Side-chain edits to an antibody Fv against a Rhodobacterales EF-hand domain-containing protein

The starting design was an antibody Fv set against an EF-hand domain-containing protein from Rhodobacterales, with both its heavy chain (HC) and light chain (LC) touching the target. All structures and binding outcomes described here were predicted computationally, and none was measured.

Target sequence: MSYTEADIRIEALKELDASPTGTLTTAELITLLEARLSPTGQDAEILDDRSDTYFSQKVRNLVSHKDQSTSLQTRGLAIYNGDNESWTITDKGRAEVAALT

Starting design: VH: QVQLQESGPGLVKPSETLSLTCTVSGYSSSSNYTDGWIRQPPGKGLEWIGSIYRHGRTFYNPSLKTRVTISVDTSKNQFSLKLSSVTAADTAVYYCARAEYEKVSSSGRYEFAGVIWGQGTMVTVSS VL: QSALTQPPSASGSPGQSVTISCTGTSSNIGGYNYVSWYQQHPGKAPKLMIYEVSKRPSGVPDRFSGSKSGNTASLTVSGLQAEDEADYYCSSEDPGQPEVFGGGTKLTVL

Numbering runs sequentially along each chain rather than by an antibody scheme. Binder residues carry HC or LC, and unprefixed residues belong to the target.

The heavy chain surrounded the target's S19–T21 loop. HC T34, HC Y53 and HC Y101 lay against P20, while HC N32 hydrogen-bonded to the P20 backbone and HC Y110 to that of T21. On the helix preceding this loop, HC H55 hydrogen-bonded to D17 and HC R57 formed a salt bridge with E15. CDR-H3 also reached T88, D91 and R94, and HC F59 and the light chain met the helix bearing E28, T31 and L32. This design was the first running best.

Round 1 combined HC R109V, HC Y110G and LC Y32S, a variant expected to bind far less tightly than the running best. The original residues had rested against T88, against T21 and R94, and against E28, respectively. The variant could not be placed reliably on the target. Shrinking three large side chains probably removed too much contact surface, although their separate roles were unresolved.

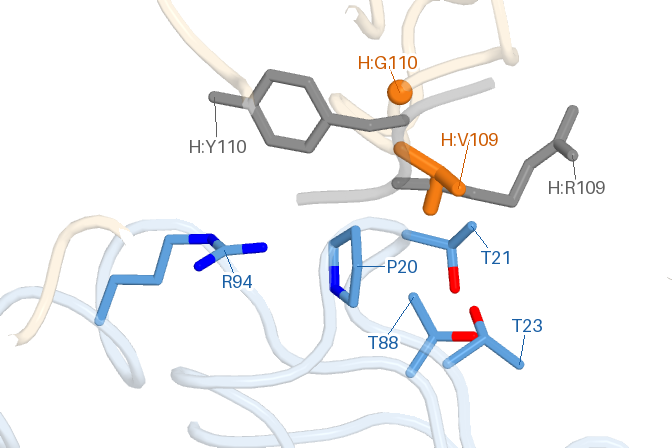
HC R109V and HC Y110G near target T21, T88 and R94, with the variant laid onto the earlier pose, old side chains in gray, new ones in orange and target residues in blue. Throughout, dashed lines are the polar contacts of just the one model drawn; the text goes by what most predictions agree on, which may be fewer bonds.

Round 2 introduced HC R57G, HC G108S and LC Y32E, which together lowered predicted affinity sharply from the running best. No dependable binding mode emerged. Glycine could not replace the arginine's salt bridge to E15, serine added bulk where the backbone had hydrogen-bonded to R94, and glutamate brought negative charge to a position facing E28. Any of these could have contributed.

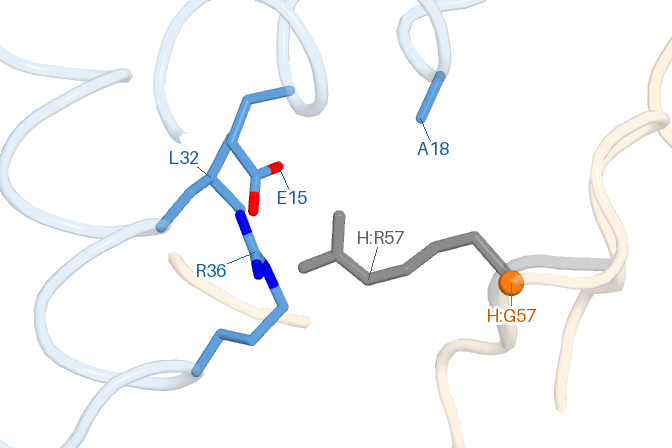
HC R57G near target E15, A18, L32 and R36, with the variant laid onto the earlier pose.

In round 3, with HC Y53W in place, the binder was predicted to bind better. The CDR-H2 tyrosine had touched P20 alone, whereas tryptophan covered A18, S19 and P20. HC R57 also gained a hydrogen bond to the L32 backbone and contact with R36. The broader ring probably suited this stretch of small side chains, which a flat surface can approach closely. The edit was carried forward.

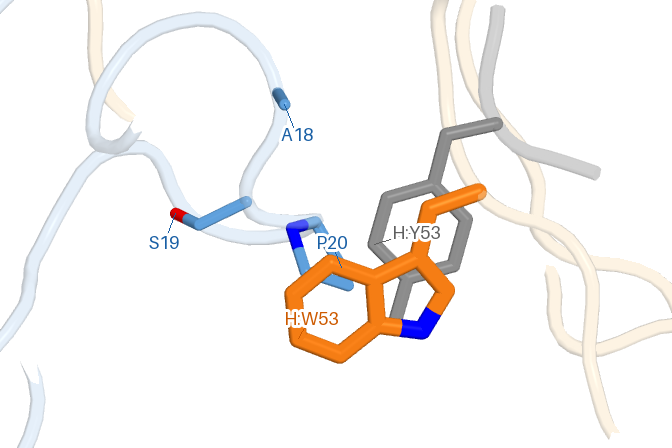
HC Y53W beside target A18, S19 and P20.

Round 4 tested HC Y101G, for which the computed result was a large loss of binding. The CDR-H3 tyrosine had lain against P20 and T21, and glycine made no lasting contact. HC F112 and LC Y34 picked up contacts with this loop, but apparently could not substitute for the missing ring.

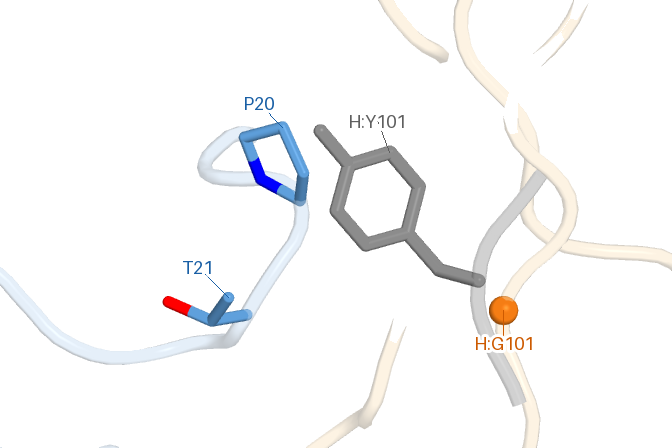
HC Y101G beside target P20 and T21.

In round 5, the HC N32D variant was expected to bind less tightly than the running best. The CDR-H1 residue lost its hydrogen bond to the P20 backbone, and HC R57 lost its bond to L32. Proline's backbone offers only a carbonyl acceptor, so the likely cause was that asparagine can donate a hydrogen bond and the similarly sized aspartate ordinarily cannot.

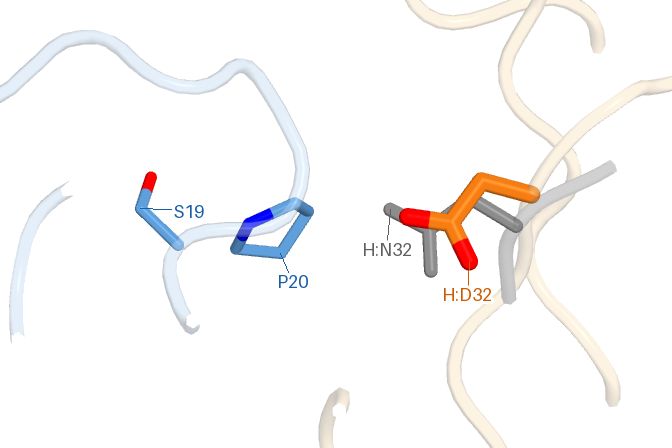
HC N32D beside target S19 and P20.

In round 6, HC R54L raised predicted affinity above the running best. This CDR-H2 arginine had formed a salt bridge with D17 but also sat near the positive R94. Leucine instead nestled against A18, S19 and P20, and its backbone hydrogen-bonded to that of A18. HC R57 shifted its contacts from L32 and R36 to A18, and HC G108 lost its bond to R94. Close nonpolar contact and relief from repulsion seemingly outweighed the lost salt bridge. The edit joined the running best.

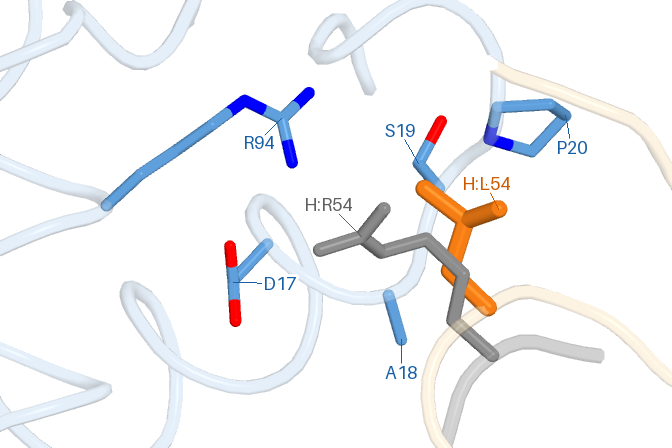
HC R54L among target D17, A18, S19, P20 and R94.

In round 7, HC R109E left a binder predicted to bind far worse. The arginine had only grazed T21, T23 and T88. Glutamate formed salt bridges with R75 and K92, but with the Fv in a different pose. The charge reversal may have favored another, basic patch at the expense of the established interface, so new salt bridges were no guarantee of progress.

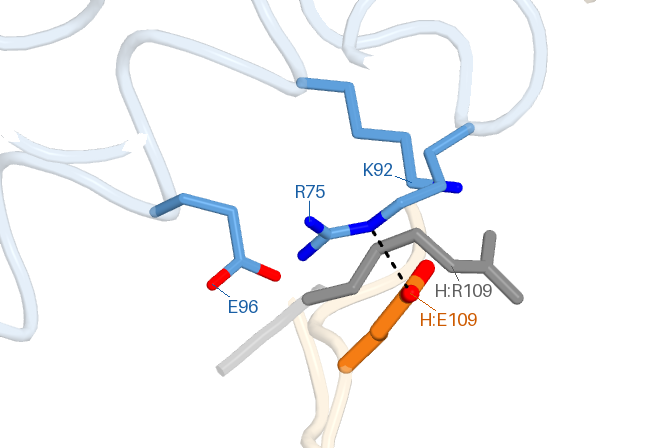
HC R109E near target R75, K92 and E96, with the old binder laid onto the new pose.

Round 8 applied HC W53M, HC L54R and HC F59L, and the modelled result was a severe loss of binding. The variant had no well-defined placement. The replaced residues had covered A18 through P20 and, in the case of HC F59, L32. Removing two rings while restoring the arginine probably weakened both patches, but no edit could be singled out.

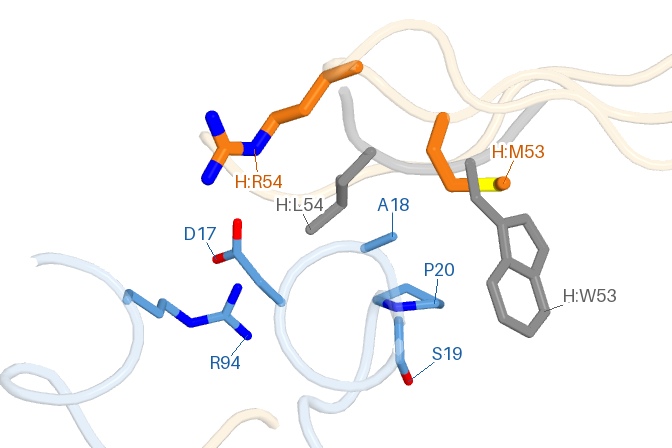
HC L54R and HC W53M near target D17 through P20 and R94, with the variant laid onto the earlier pose.

The round 9 variant, carrying HC W53Y, HC F59L and LC P95I, was expected to bind much less tightly than the running best. Its position was likewise uncertain. The edits reduced the ring over S19 and P20, removed the ring on L32 and replaced the rigid CDR-L3 proline touching T31. Tyrosine at HC 53 had supported a pose in the starting design, so that reversion alone seemed an insufficient explanation.

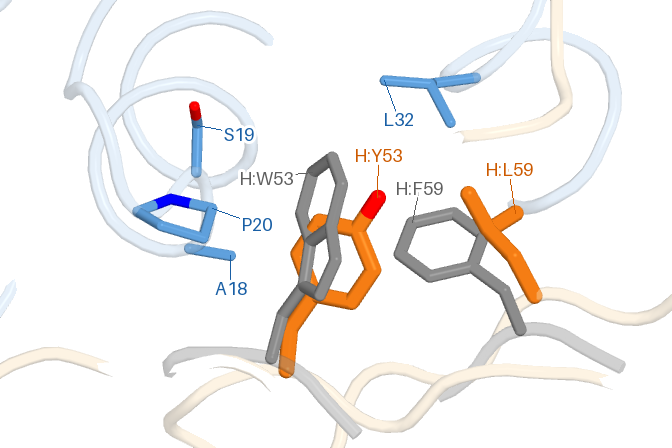
HC W53Y and HC F59L beside target A18, S19, P20 and L32.

In round 10, HC L54G, HC S107I and HC R109S together lowered predicted affinity from the running best. HC G54 kept the backbone bond to A18 but lost the leucine's contacts along A18 through P20. HC I107 reached I79 and made backbone bonds with T90 and D91, while HC S109, like the arginine, only skimmed the target. The CDR-H3 gains may not have repaid the missing leucine, though the edits were not separated.

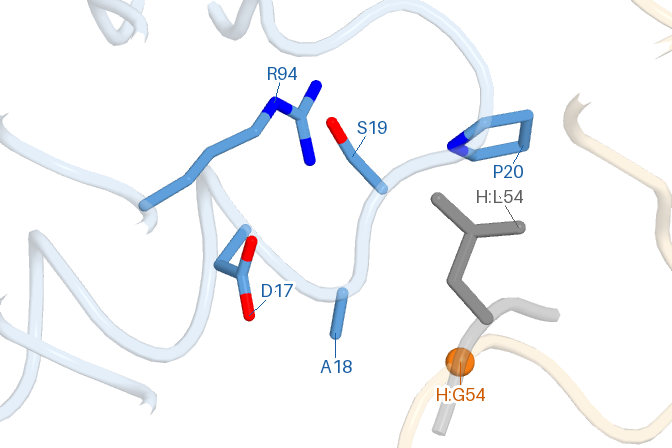
HC L54G among target D17, A18, S19, P20 and R94.

In round 11, the binder bearing HC R57E was predicted to bind far worse, and no credible complex was obtained. Arginine had paired with E15 and touched A18, despite lying near R36. Glutamate would face E15 with a like charge, which suggested that complementing E15 mattered more than avoiding R36.

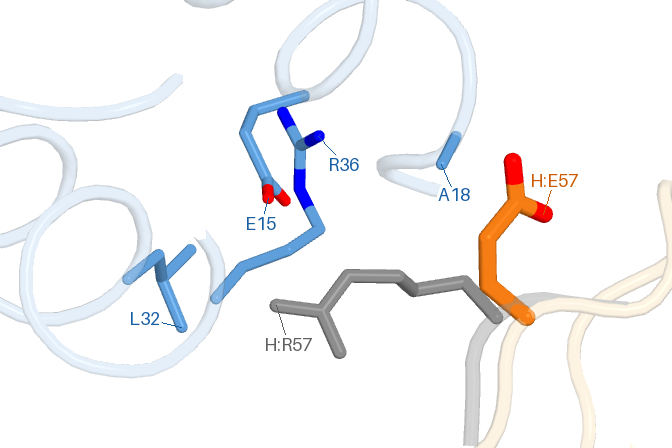
HC R57E near target E15, A18, L32 and R36, with the variant laid onto the earlier pose.

Round 12 tested LC Y32L, which produced essentially no change in computed binding. The CDR-L1 tyrosine had touched E28, and leucine extended this to T31 and L32 as the pose shifted. LC G31 and LC N33 gained hydrogen bonds, but HC L54 lost its hold on A18 and S19. Gains and losses appeared to cancel, and the edit was not kept.

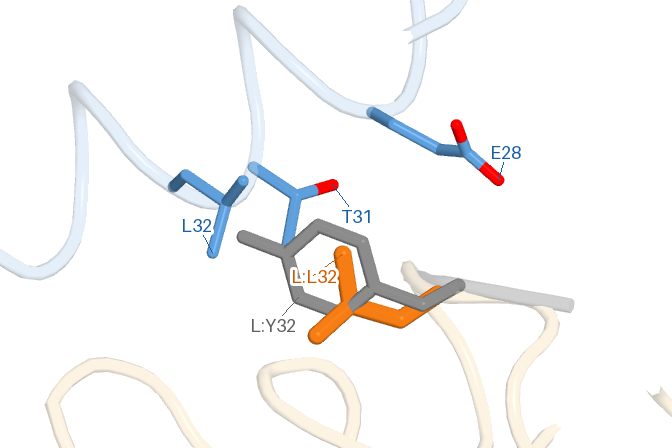
LC Y32L beside target E28, T31 and L32, with the old binder laid onto the new pose.

In round 13, the HC N32W variant was expected to bind far less tightly than the running best, and it could not be positioned with certainty. Tryptophan has a hydrogen-bond donor, but its bulk probably prevented it from reaching the P20 backbone as asparagine had. Together with the aspartate result, this suggested a need for a compact donor.

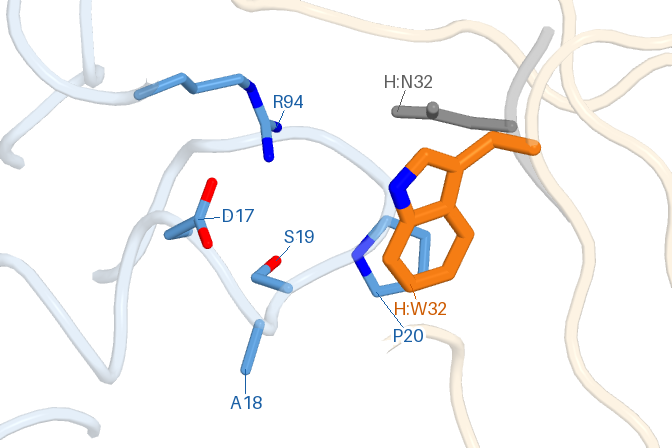
HC N32W near target D17 through P20 and R94.

In round 14, HC T34S, HC S106D and HC G108D together raised predicted affinity over the running best. HC S34 retained only a faint contact with P20, and HC D106 lost the serine's marginal contact with D91. HC D108 settled against T90, where glycine had only brushed the surface, although this put its charge near D91. HC W53 regained contact with A18. These mixed changes did not clearly explain the gain or identify its source. All three edits were carried forward.

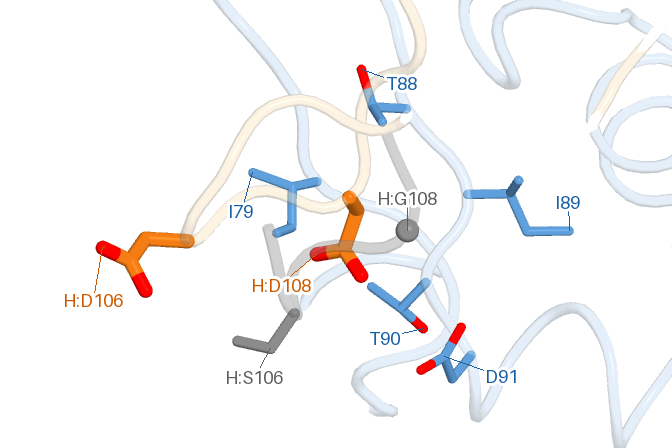
HC G108D and HC S106D near target I79 and T88 through D91.

In round 15, with HC S34N, HC R57T and HC D108E, the binder was predicted to bind much worse and lacked a reliable pose. The edits enlarged a residue bordering P20, removed the partner of E15 and lengthened the acid near T90 and D91. Loss of the salt bridge fitted the earlier results at HC 57 but was not isolated here.

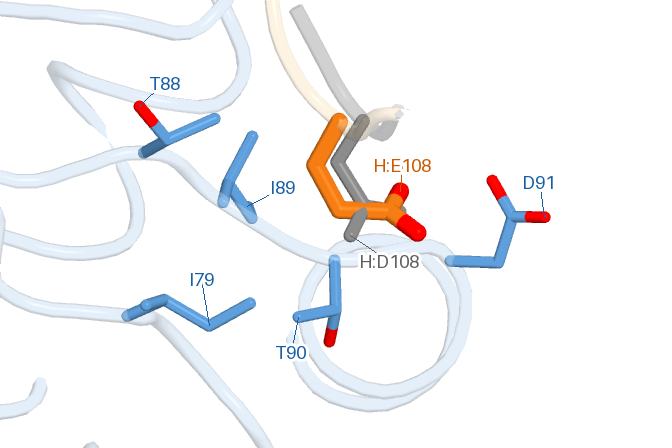
HC D108E near target I79 and T88 through D91, with the variant laid onto the earlier pose.

Round 16 brought in HC N32K, HC W53F and HC L54R, and the modelled result was a large loss of binding. No trustworthy placement was found. All three original residues had engaged P20, and two had also touched A18. A long charged donor, a smaller ring and the restored arginine probably fitted this stretch poorly in combination.

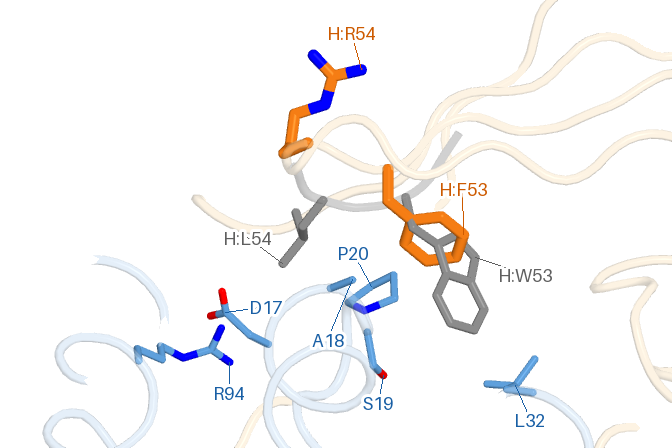
HC W53F and HC L54R near target D17 through P20, L32 and R94, with the variant laid onto the earlier pose.

In round 17, the LC Y34W variant was expected to bind about as well as the running best. Tyrosine had scarcely reached E28, and tryptophan made no consistent contact, suggesting a peripheral position. The edit was not kept.

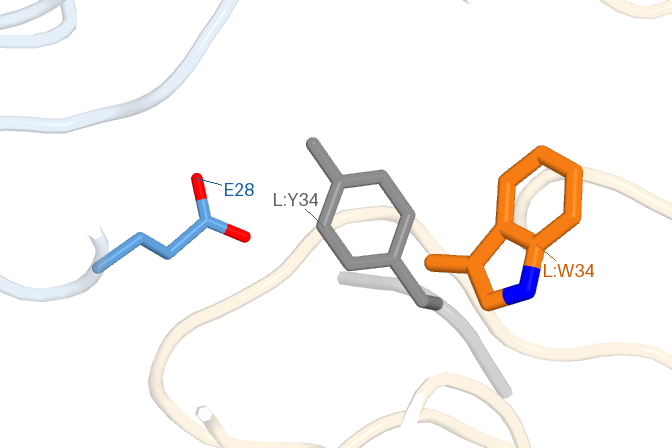
LC Y34W near target E28.

The best design overall was that of round 14, carrying HC T34S, HC Y53W, HC R54L, HC S106D and HC G108D. It was predicted to bind far better than the starting design, with a confidently modelled interface.

Final design: VH: QVQLQESGPGLVKPSETLSLTCTVSGYSSSSNYSDGWIRQPPGKGLEWIGSIWLHGRTFYNPSLKTRVTISVDTSKNQFSLKLSSVTAADTAVYYCARAEYEKVSDSDRYEFAGVIWGQGTMVTVSS VL: QSALTQPPSASGSPGQSVTISCTGTSSNIGGYNYVSWYQQHPGKAPKLMIYEVSKRPSGVPDRFSGSKSGNTASLTVSGLQAEDEADYYCSSEDPGQPEVFGGGTKLTVL

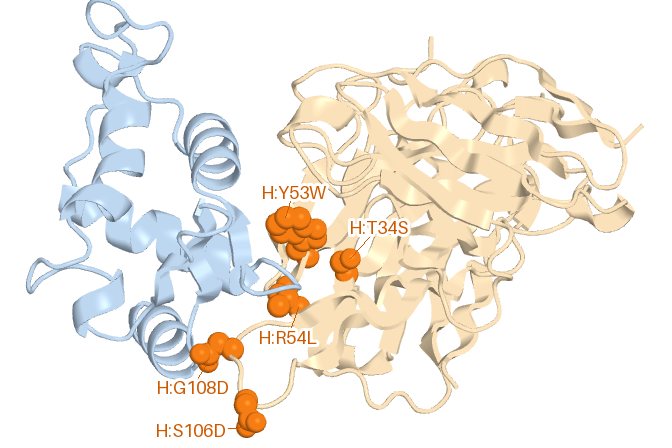
The whole final complex, with the target in pale blue, the binder in pale orange and side chains that differ from the start as orange spheres.

Overall, the predictions favored close enclosure of the target's A18–T21 stretch: a broad aromatic ring at HC 53, nonpolar leucine at HC 54, tyrosine at HC 101 and a compact hydrogen-bond donor at HC 32. They also favored a positive residue at HC 57 facing E15. The best design retained HC H55 on D17, HC F59 on L32, HC Y110 on T21 and LC P95 on T31, but none was tested alone, and its CDR-H3 aspartates were supported only as part of a combination. LC 32 tolerated leucine and LC 34 tryptophan, without predicted benefit. The predictions argued against acids at HC 32, HC 57 or HC 109, a bulky ring at HC 32, and stripping away the side chains that covered P20.